A minibinder against a DUF1905 domain protein

The starting design is a helical minibinder of 65 residues. It lays its first and third helices against strands and loops of the target, a DUF1905 domain-containing protein from Bacteroidota, while its fourth helix and the preceding loop reach toward a target helix. All structures and binding effects here are computed and may be mistaken.

Target: MKKEVSVILKTRLQKFDRHGEKTGWTYIEIPADLTQQLLPGNKKMFRVKGRIDEHKIAGVFLLPMGDGSFILPVNAAMRKGIHKKEGAMVEVVLQPDAKKYELNRELMECLQEEEEALAYFRSLVPSHQNYFSKWVDAAKTDATKAQRIARTIYALQHKWDYGRMMWFYKKR

Starting design: NITLFEFVRNLGKYAFKVMPPPLRARFKRAMKDGDVEALEKALDAFMEWAESNPDFEELLEEYFQ

Predicted starting complex, target first:
């Protein structure tokens, strides 16, 4: 198992510039040498965890700038947590956050009892499996969750993908 | 400092292919119109989608096989 790498930097919060305009988007630039320590050889956006000052972050993306450096977007929640704005110095500690999405447990428990639907579900690429599972996760009540599980199983029994299922139920 | 538009253009070189079509359309329209506020809102929506969506890493891997 590879040892988790952690990087520390002190830098300034920046904002994108457009002909002298200040946007609402704030970011932290992460130099190429530090991003290569986090995930050697990688040029695509990837998840990190750690902190900005005392504000903890997890599951957030570094975005590539195209020149080997990356940025960490500083969203509204982060700005609220650190109470700082463009130009302020922050201390940033980052580690890779390789945590994979786990399929909804209740959905998978129900699918175990539906042999043909489960076989079709497993034949889907992971991203397509996740569409169903994330829809179930998004349910705000147990009744809605149960309904979405039932609709998912019905769709899988008919060998529908997520889009076909959503179309079928959109006006019903 | 790079501009938001330059950043989005670079992001689009790989991310447009894996993001949902409605979101991609929002970016392209905001870029065409030069609408900074719309572009910022589209970026917020993209980051929310990407960070809360476990599919994103799998989509990137599937696309770049």
């Amino acid at each position: 198992m590879k040892k988790e790498v952690s990087v520390i930097l002190k830098t300034r919060l920046q904002k994108f510039d457009r002909h002298g305009e200040k946007t609402g988007w704030t970011y932290i630039e992460i130099p190429a040498d530090l991003t290569q320590q986090l995930l050697p050889g990688n040029k695509k956006m990837f998840r990190v965890k750690g902190r900005i000052d005392e504000h903890k972050i997890a599951g957030v993306f570094l975005l590539p700038m195209g020149d080997g450096s990356f940025i960490l977007p500083v969203n509204a929640a982060m700005r609220k947590g650190i109470h700082k704005k463009e130009g302020a110095m922050v201390e940033v500690v980052l580690q890779p956050d390789a945590k994979k999405y786990e399929l909804n447990r209740e959905l998978m428990e129900c699918l175990q009892e539906e042999e043909e639907a489960l076989a079709y579900f497993r034949s889907l690429v992971p991203s397509h499996q996740n569409y169903f599972s994330k829809w179930v996760d998004a349910a705000k009540t147990d009744a809605t969750k149960a309904q979405r599980i039932a609709r998912t199983i019905y769709a899988l029994q008919h060998k529908w993908d997520y889009g076909r299922m959503m179309w079928f139920y959109k006006k019903r | 400092n790079i501009t938001l538009f330059e950043f989005v253009r670079n992001l689009g070189k790989y991310a447009f292919k894996v993001m949902p079509p409605p979101l991609r359309a929002r970016f392209k329209r905001a870029m065409k119109d030069g609408d900074v506020e719309a572009l910022e809102k589209a970026l917020d929506a993209f980051m929310e989608w990407a960070e809360s969506n476990p599919d994103f890493e799998e989509l990137l891997e599937e696309y770049f096989q």

Each trial makes one or two swaps in the baseline, the best design so far.

The first trial puts proline in place of Ile2 and lysine in place of Phe7. Both original residues touch the target's Phe16 and Met65, and Phe7 also meets Leu63 and Ile71. The variant is predicted to associate far less readily than the baseline. No reliable pose emerges. Lysine probably suits this greasy patch poorly, although proline may share the blame.

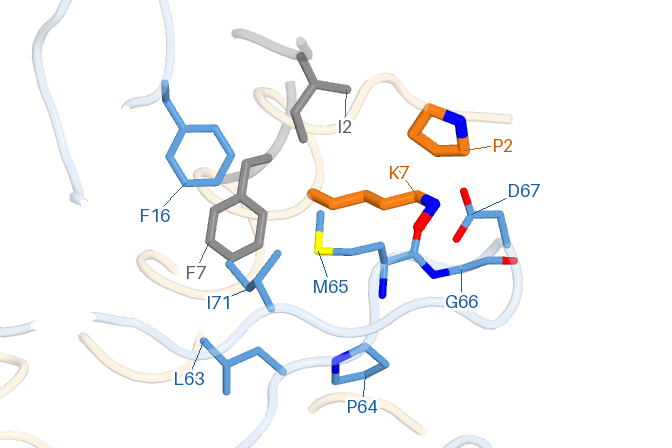
Proline at 2 and lysine at 7 near target Phe16, Leu63, Met65 and Ile71, with old side chains gray, new ones orange and target residues blue. Only one of the repeated predictions is pictured each time, with dashes for its possible hydrogen bonds; some don't hold up in repeat predictions, and the text doesn't count them.

The second trial puts alanine in place of Val36, which rests on the target's Arg18 and Thr23, and glutamate in place of Asp55, which rests on its Tyr131. Predicted affinity is roughly maintained, and the baseline stays. Ala36 makes no lasting contact and Glu55 only grazes target Ser127 and Lys134, suggesting that the original contacts contribute little.

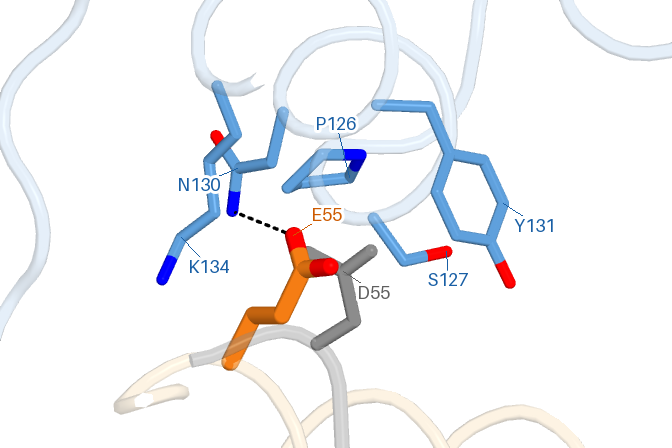
Glutamate at 55 near target Ser127, Tyr131 and Lys134.

The third trial puts glutamine in place of Asn53, a loop residue whose backbone hydrogen-bonds to the target's Arg47. The swap is likely to be highly beneficial for binding, and it enters the baseline. Gln53 keeps that bond and adds one to target Lys134, probably because an extra methylene lets its amide reach. Binder Asp55 also settles against the target's Tyr101 and Lys134.

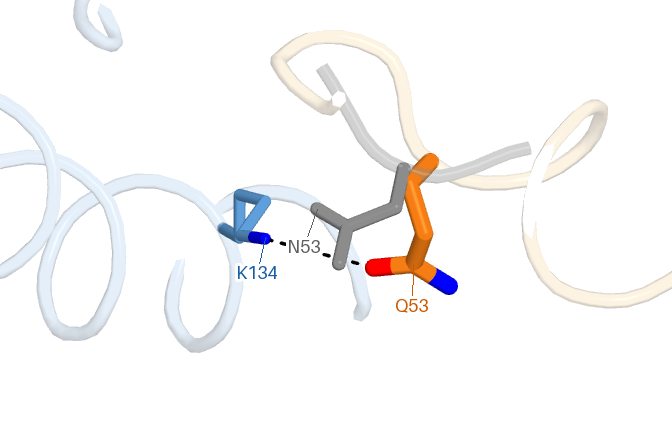
Glutamine at 53 beside target Lys134.

The fourth trial puts glycine in place of Leu60, which brushes the target's Lys44 and Met45 from the fourth helix. According to the model, recognition is probably severely impaired. Gly60 has no lasting contact, and Gln53 loses its bond to target Lys134. So large a cost for so light a contact suggests that leucine also supports the binder's own structure.

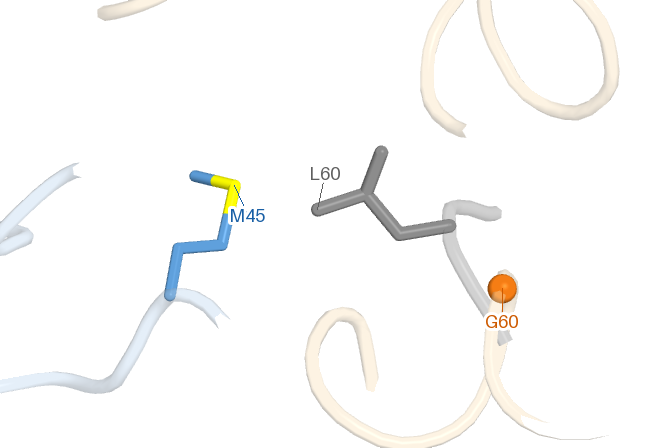
Glycine at 60 near target Met45.

The fifth trial puts leucine in place of Glu62, which lies against the target's Val125 and hydrogen-bonds to the side chain and backbone of its Ser127. Computed affinity moves downward. Leu62 finds no steady partner, and binder Pro54 and Asp55 leave target Tyr101. Leucine's side chain cannot accept hydrogen bonds, which may loosen this end of the interface.

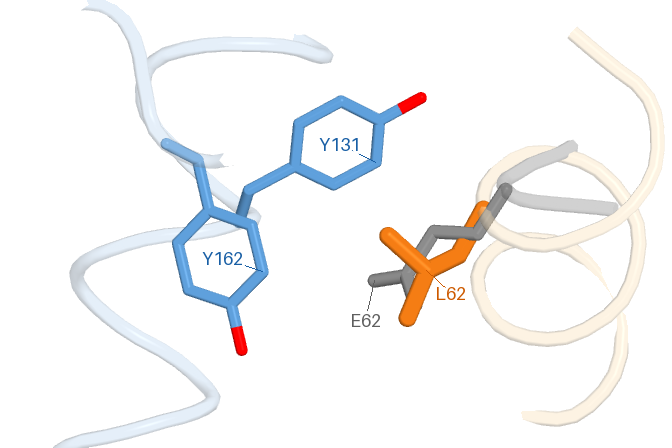
Leucine at 62 with target Tyr131 and Tyr162, the old binder laid onto the new pose.

The sixth trial puts lysine in place of Glu40 and proline in place of Leu60. Glu40, in the third helix, hydrogen-bonds to the target's Thr23 and Gly24 backbone and touches its Trp25; Leu60 skims target Lys44 and Met45. The expectation is that the pair greatly weakens binding. The model cannot place the binder with confidence. Losing an acceptor or breaking a helix could each be responsible.

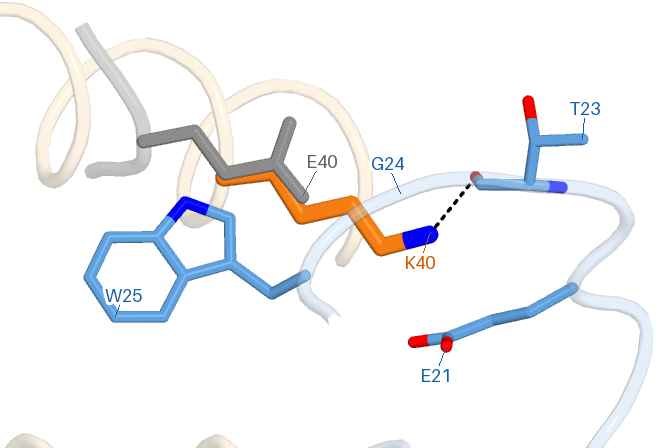
Lysine at 40 near target Thr23, Gly24 and Trp25.

The seventh trial puts leucine in place of Phe46, which rests on the target's Met45 from the third helix. This variant is predicted to associate much less readily. Leu46 makes no steady contact, and binder Tyr14 loses Met45 too. Methionine packs well against aromatic rings, and the smaller leucine probably cannot fill the same space.

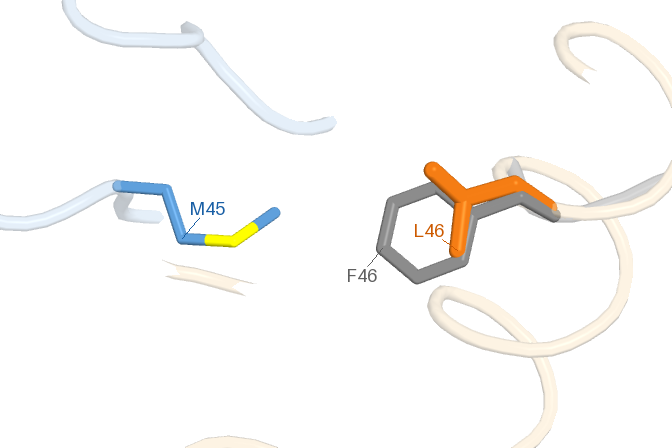
Leucine at 46 near target Met45.

The eighth trial puts aspartate in place of Glu51 and threonine in place of Gln53. Glu51 lies on the target's Val60 and Phe61 and hydrogen-bonds to its Arg47 and Phe61 backbone; Gln53 bonds to target Arg47 and Lys134. Modelled affinity decreases. Asp51 only grazes its neighbors, while Thr53 keeps the backbone bond to Arg47 but misses Lys134. Both may be too short, though their effects cannot be separated.

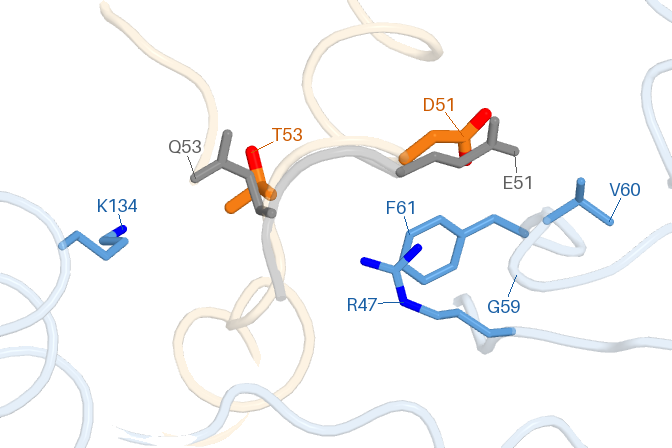
Aspartate at 51 and threonine at 53 near target Arg47, Val60, Phe61 and Lys134.

The ninth trial puts tryptophan in place of Glu57, which touches the target's Phe61 and forms a salt bridge with its Arg47. The swap is likely to be very detrimental to binding. Trp57 packs against target Met45, Arg47 and Phe61, but the salt bridge is gone and binder Phe46 loses Met45. The ring apparently disturbs existing packing without making up for the charge.

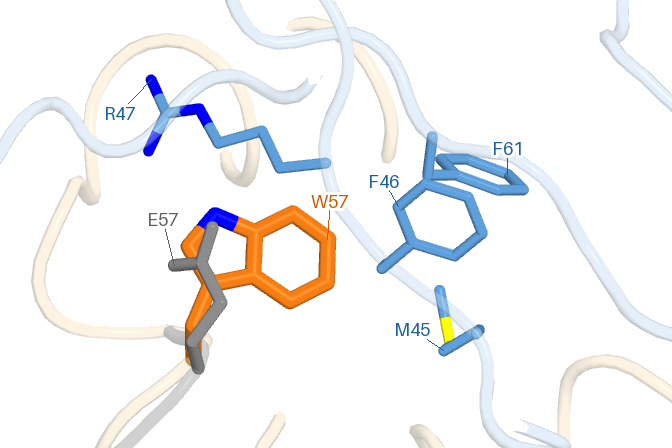
Tryptophan at 57 beside target Met45, Arg47 and Phe61.

The tenth trial puts alanine in place of Asp44, which hydrogen-bonds to the target's Trp25, and tryptophan in place of Asp55, which now touches target Tyr101, bonds to Asn130 and pairs with the charge of Lys134. In the model, recognition probably suffers badly. Ala44 scarcely reaches Trp25, and Trp55 merely leans on Lys134. The loss of either carboxylate could explain the result.

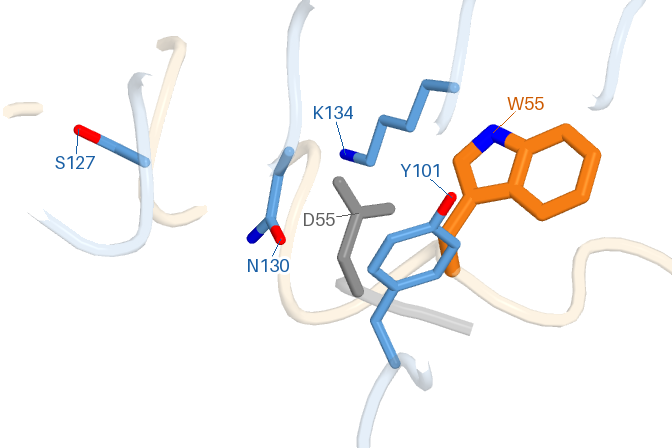
Tryptophan at 55 near target Tyr101, Asn130 and Lys134.

The eleventh trial puts lysine in place of Glu58, a fourth-helix residue that hydrogen-bonds to the target's Asn130. Predicted affinity moves sharply downward. Lys58 only brushes target Pro126, and binder Gln53 and Asp55 lose their hydrogen bonds to Lys134 and Asn130, respectively. A positive charge probably unsettles this polar network, in which the target already supplies a lysine.

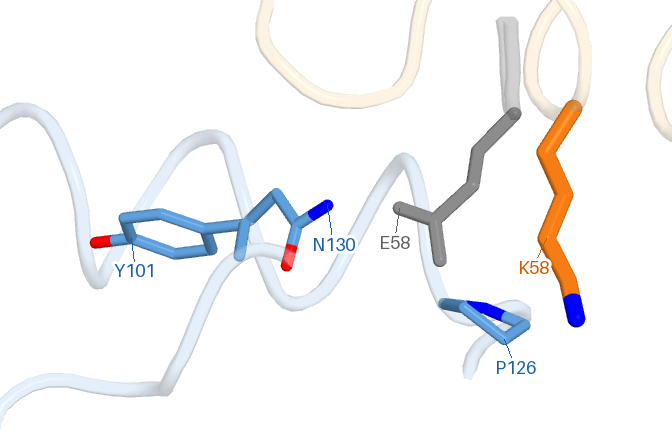
Lysine at 58 near target Tyr101, Pro126 and Asn130.

The twelfth trial puts threonine in place of Leu59, which lightly touches the target's Ser127 and Tyr131. Binding is expected to be essentially unchanged, and the swap is not kept. Thr59 still grazes Ser127, so this marginal position seems not to need a large hydrophobic group.

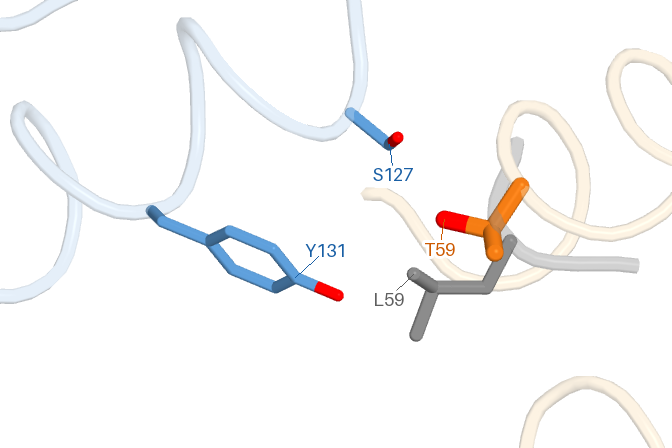
Threonine at 59 near target Ser127 and Tyr131.

The thirteenth trial puts glutamine in place of Glu51, which contacts the target's Arg47, Val60 and Phe61. The variant is predicted to associate about as readily as the baseline, which stands. Gln51 reproduces the packing and hydrogen bonds, suggesting that reach and polarity matter more here than charge.

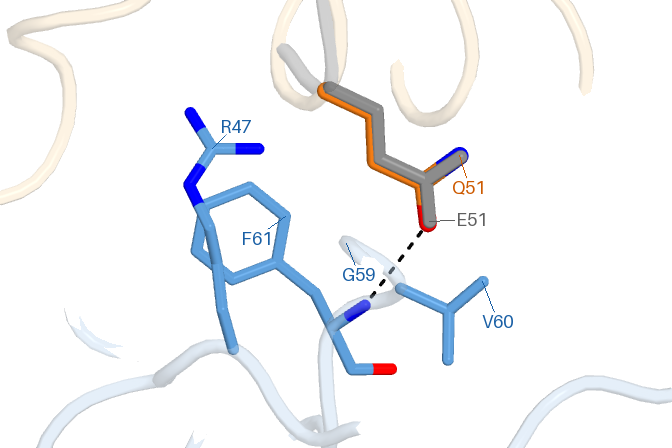
Glutamine at 51 beside target Arg47, Val60 and Phe61.

The fourteenth trial puts methionine in place of Ala50, which sits against the target's Phe61 at the end of the third helix. Computed affinity decreases. Met50 touches target Met45 as well as Phe61, but Gln53 loses its bond to Lys134. The extra bulk may nudge the adjoining binder loop out of position.

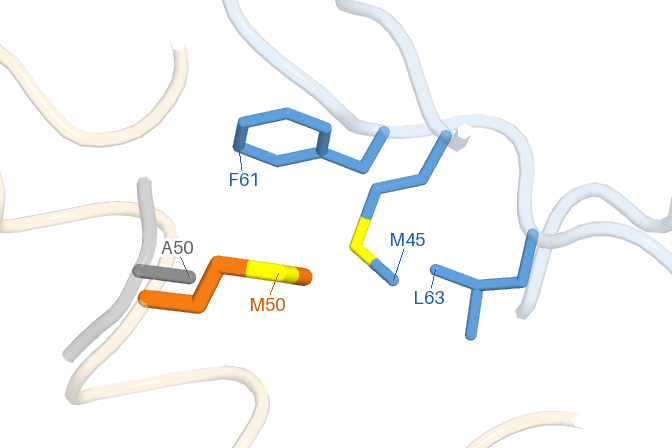
Methionine at 50 near target Met45, Phe61 and Leu63.

The fifteenth trial puts valine in place of Leu4, which touches the target's Phe16 from the first helix. The swap is likely neutral for binding and is left behind. Val4 still meets Phe16, so a smaller hydrophobic group appears sufficient.

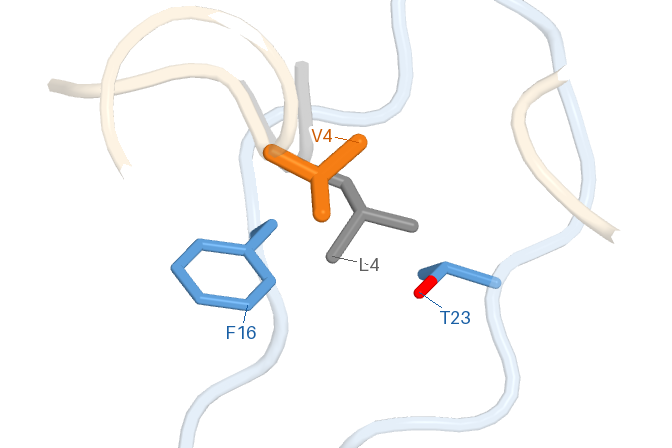
Valine at 4 near target Phe16 and Thr23.

The sixteenth trial puts threonine in place of Tyr14, which lies on the target's Met45 and Pro64, and tyrosine in place of Phe64, which lies on its Lys44. By the model's account, the pair probably enhances recognition, and both swaps join the baseline. Thr14 only skims target Lys43 and Pro64, while Tyr64 keeps its packing and adds a backbone hydrogen bond to Lys44. Binder Asn1 and Glu57 gain bonds to the target backbone at Lys15 and Arg47. The binder may seat better, but neither swap can be credited alone.

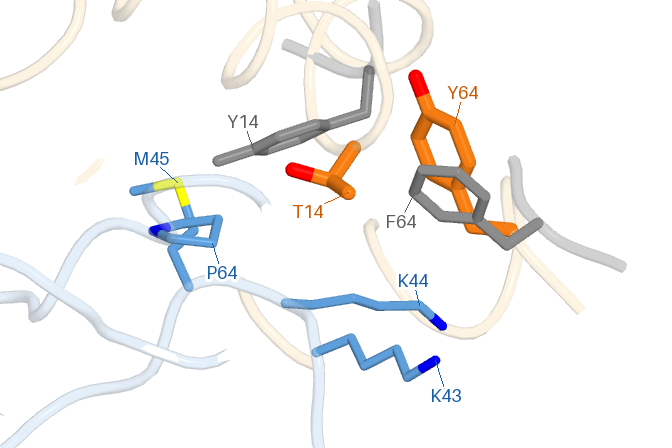
Threonine at 14 and tyrosine at 64 near target Lys43, Lys44, Met45 and Pro64.

The seventeenth trial puts alanine in place of Leu60, which now packs against the target's Lys44 and Met45. Modelled affinity moves far downward. Ala60 holds no contact, and the newly gained bonds of binder Asn1, Glu57 and Tyr64 disappear. Since alanine favors helices yet fares poorly, as glycine does, leucine's hydrophobic bulk is probably what matters.

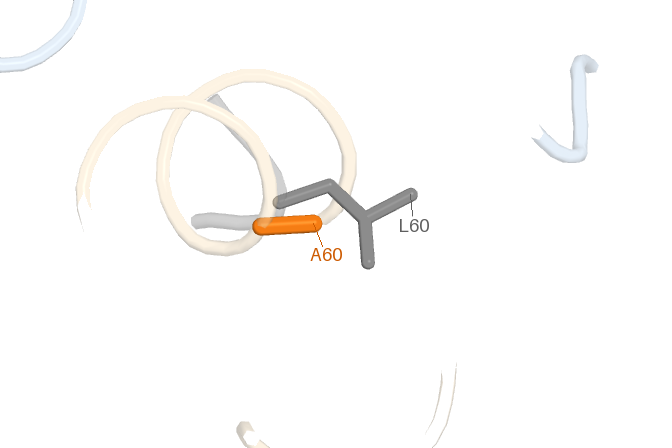
Alanine at 60, the old binder laid onto the new pose, with no target residue near enough to draw.

The best design carries Thr14, Gln53 and Tyr64. It is predicted to bind far better than the start, with a confidently modelled interface.

Final design: NITLFEFVRNLGKTAFKVMPPPLRARFKRAMKDGDVEALEKALDAFMEWAESQPDFEELLEEYYQ

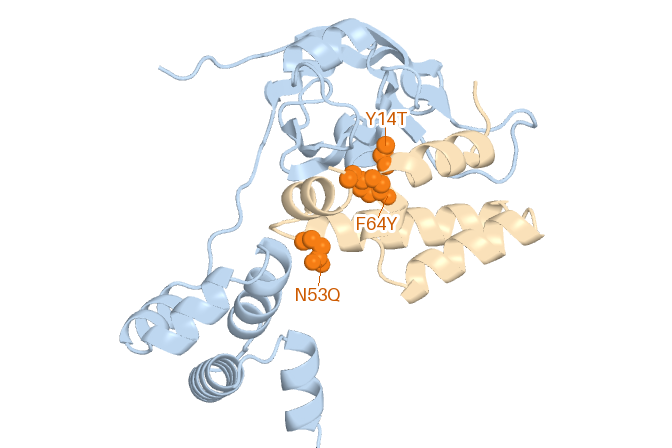
The final complex, with the target pale blue, the binder pale orange and side chains that differ from the start as orange spheres.

The predictions favor hydrophobic cover for the target's Met45 and Phe61, with an aromatic ring at binder position 46, leucine at 60 and a small residue at 50. Around the target's Arg47, Ser127, Asn130 and Lys134, they favor polar groups of suitable reach: glutamine at binder position 53, glutamate at 57, 58 and 62, and either of these at 51. Paired swaps give weaker support for keeping the binder's Ile2 and Phe7 against target Phe16, Glu40 and Asp44 near target Trp25, and an acid at 55. Threonine at 14 and tyrosine at 64 are favored as a pair, while positions 4, 36 and 59 tolerate the smaller residues tried. The changes to avoid, on these predictions, are shrinking the side chains at 46 and 60, adding bulk at 50, and trading interface acids for lysine or hydrophobic groups.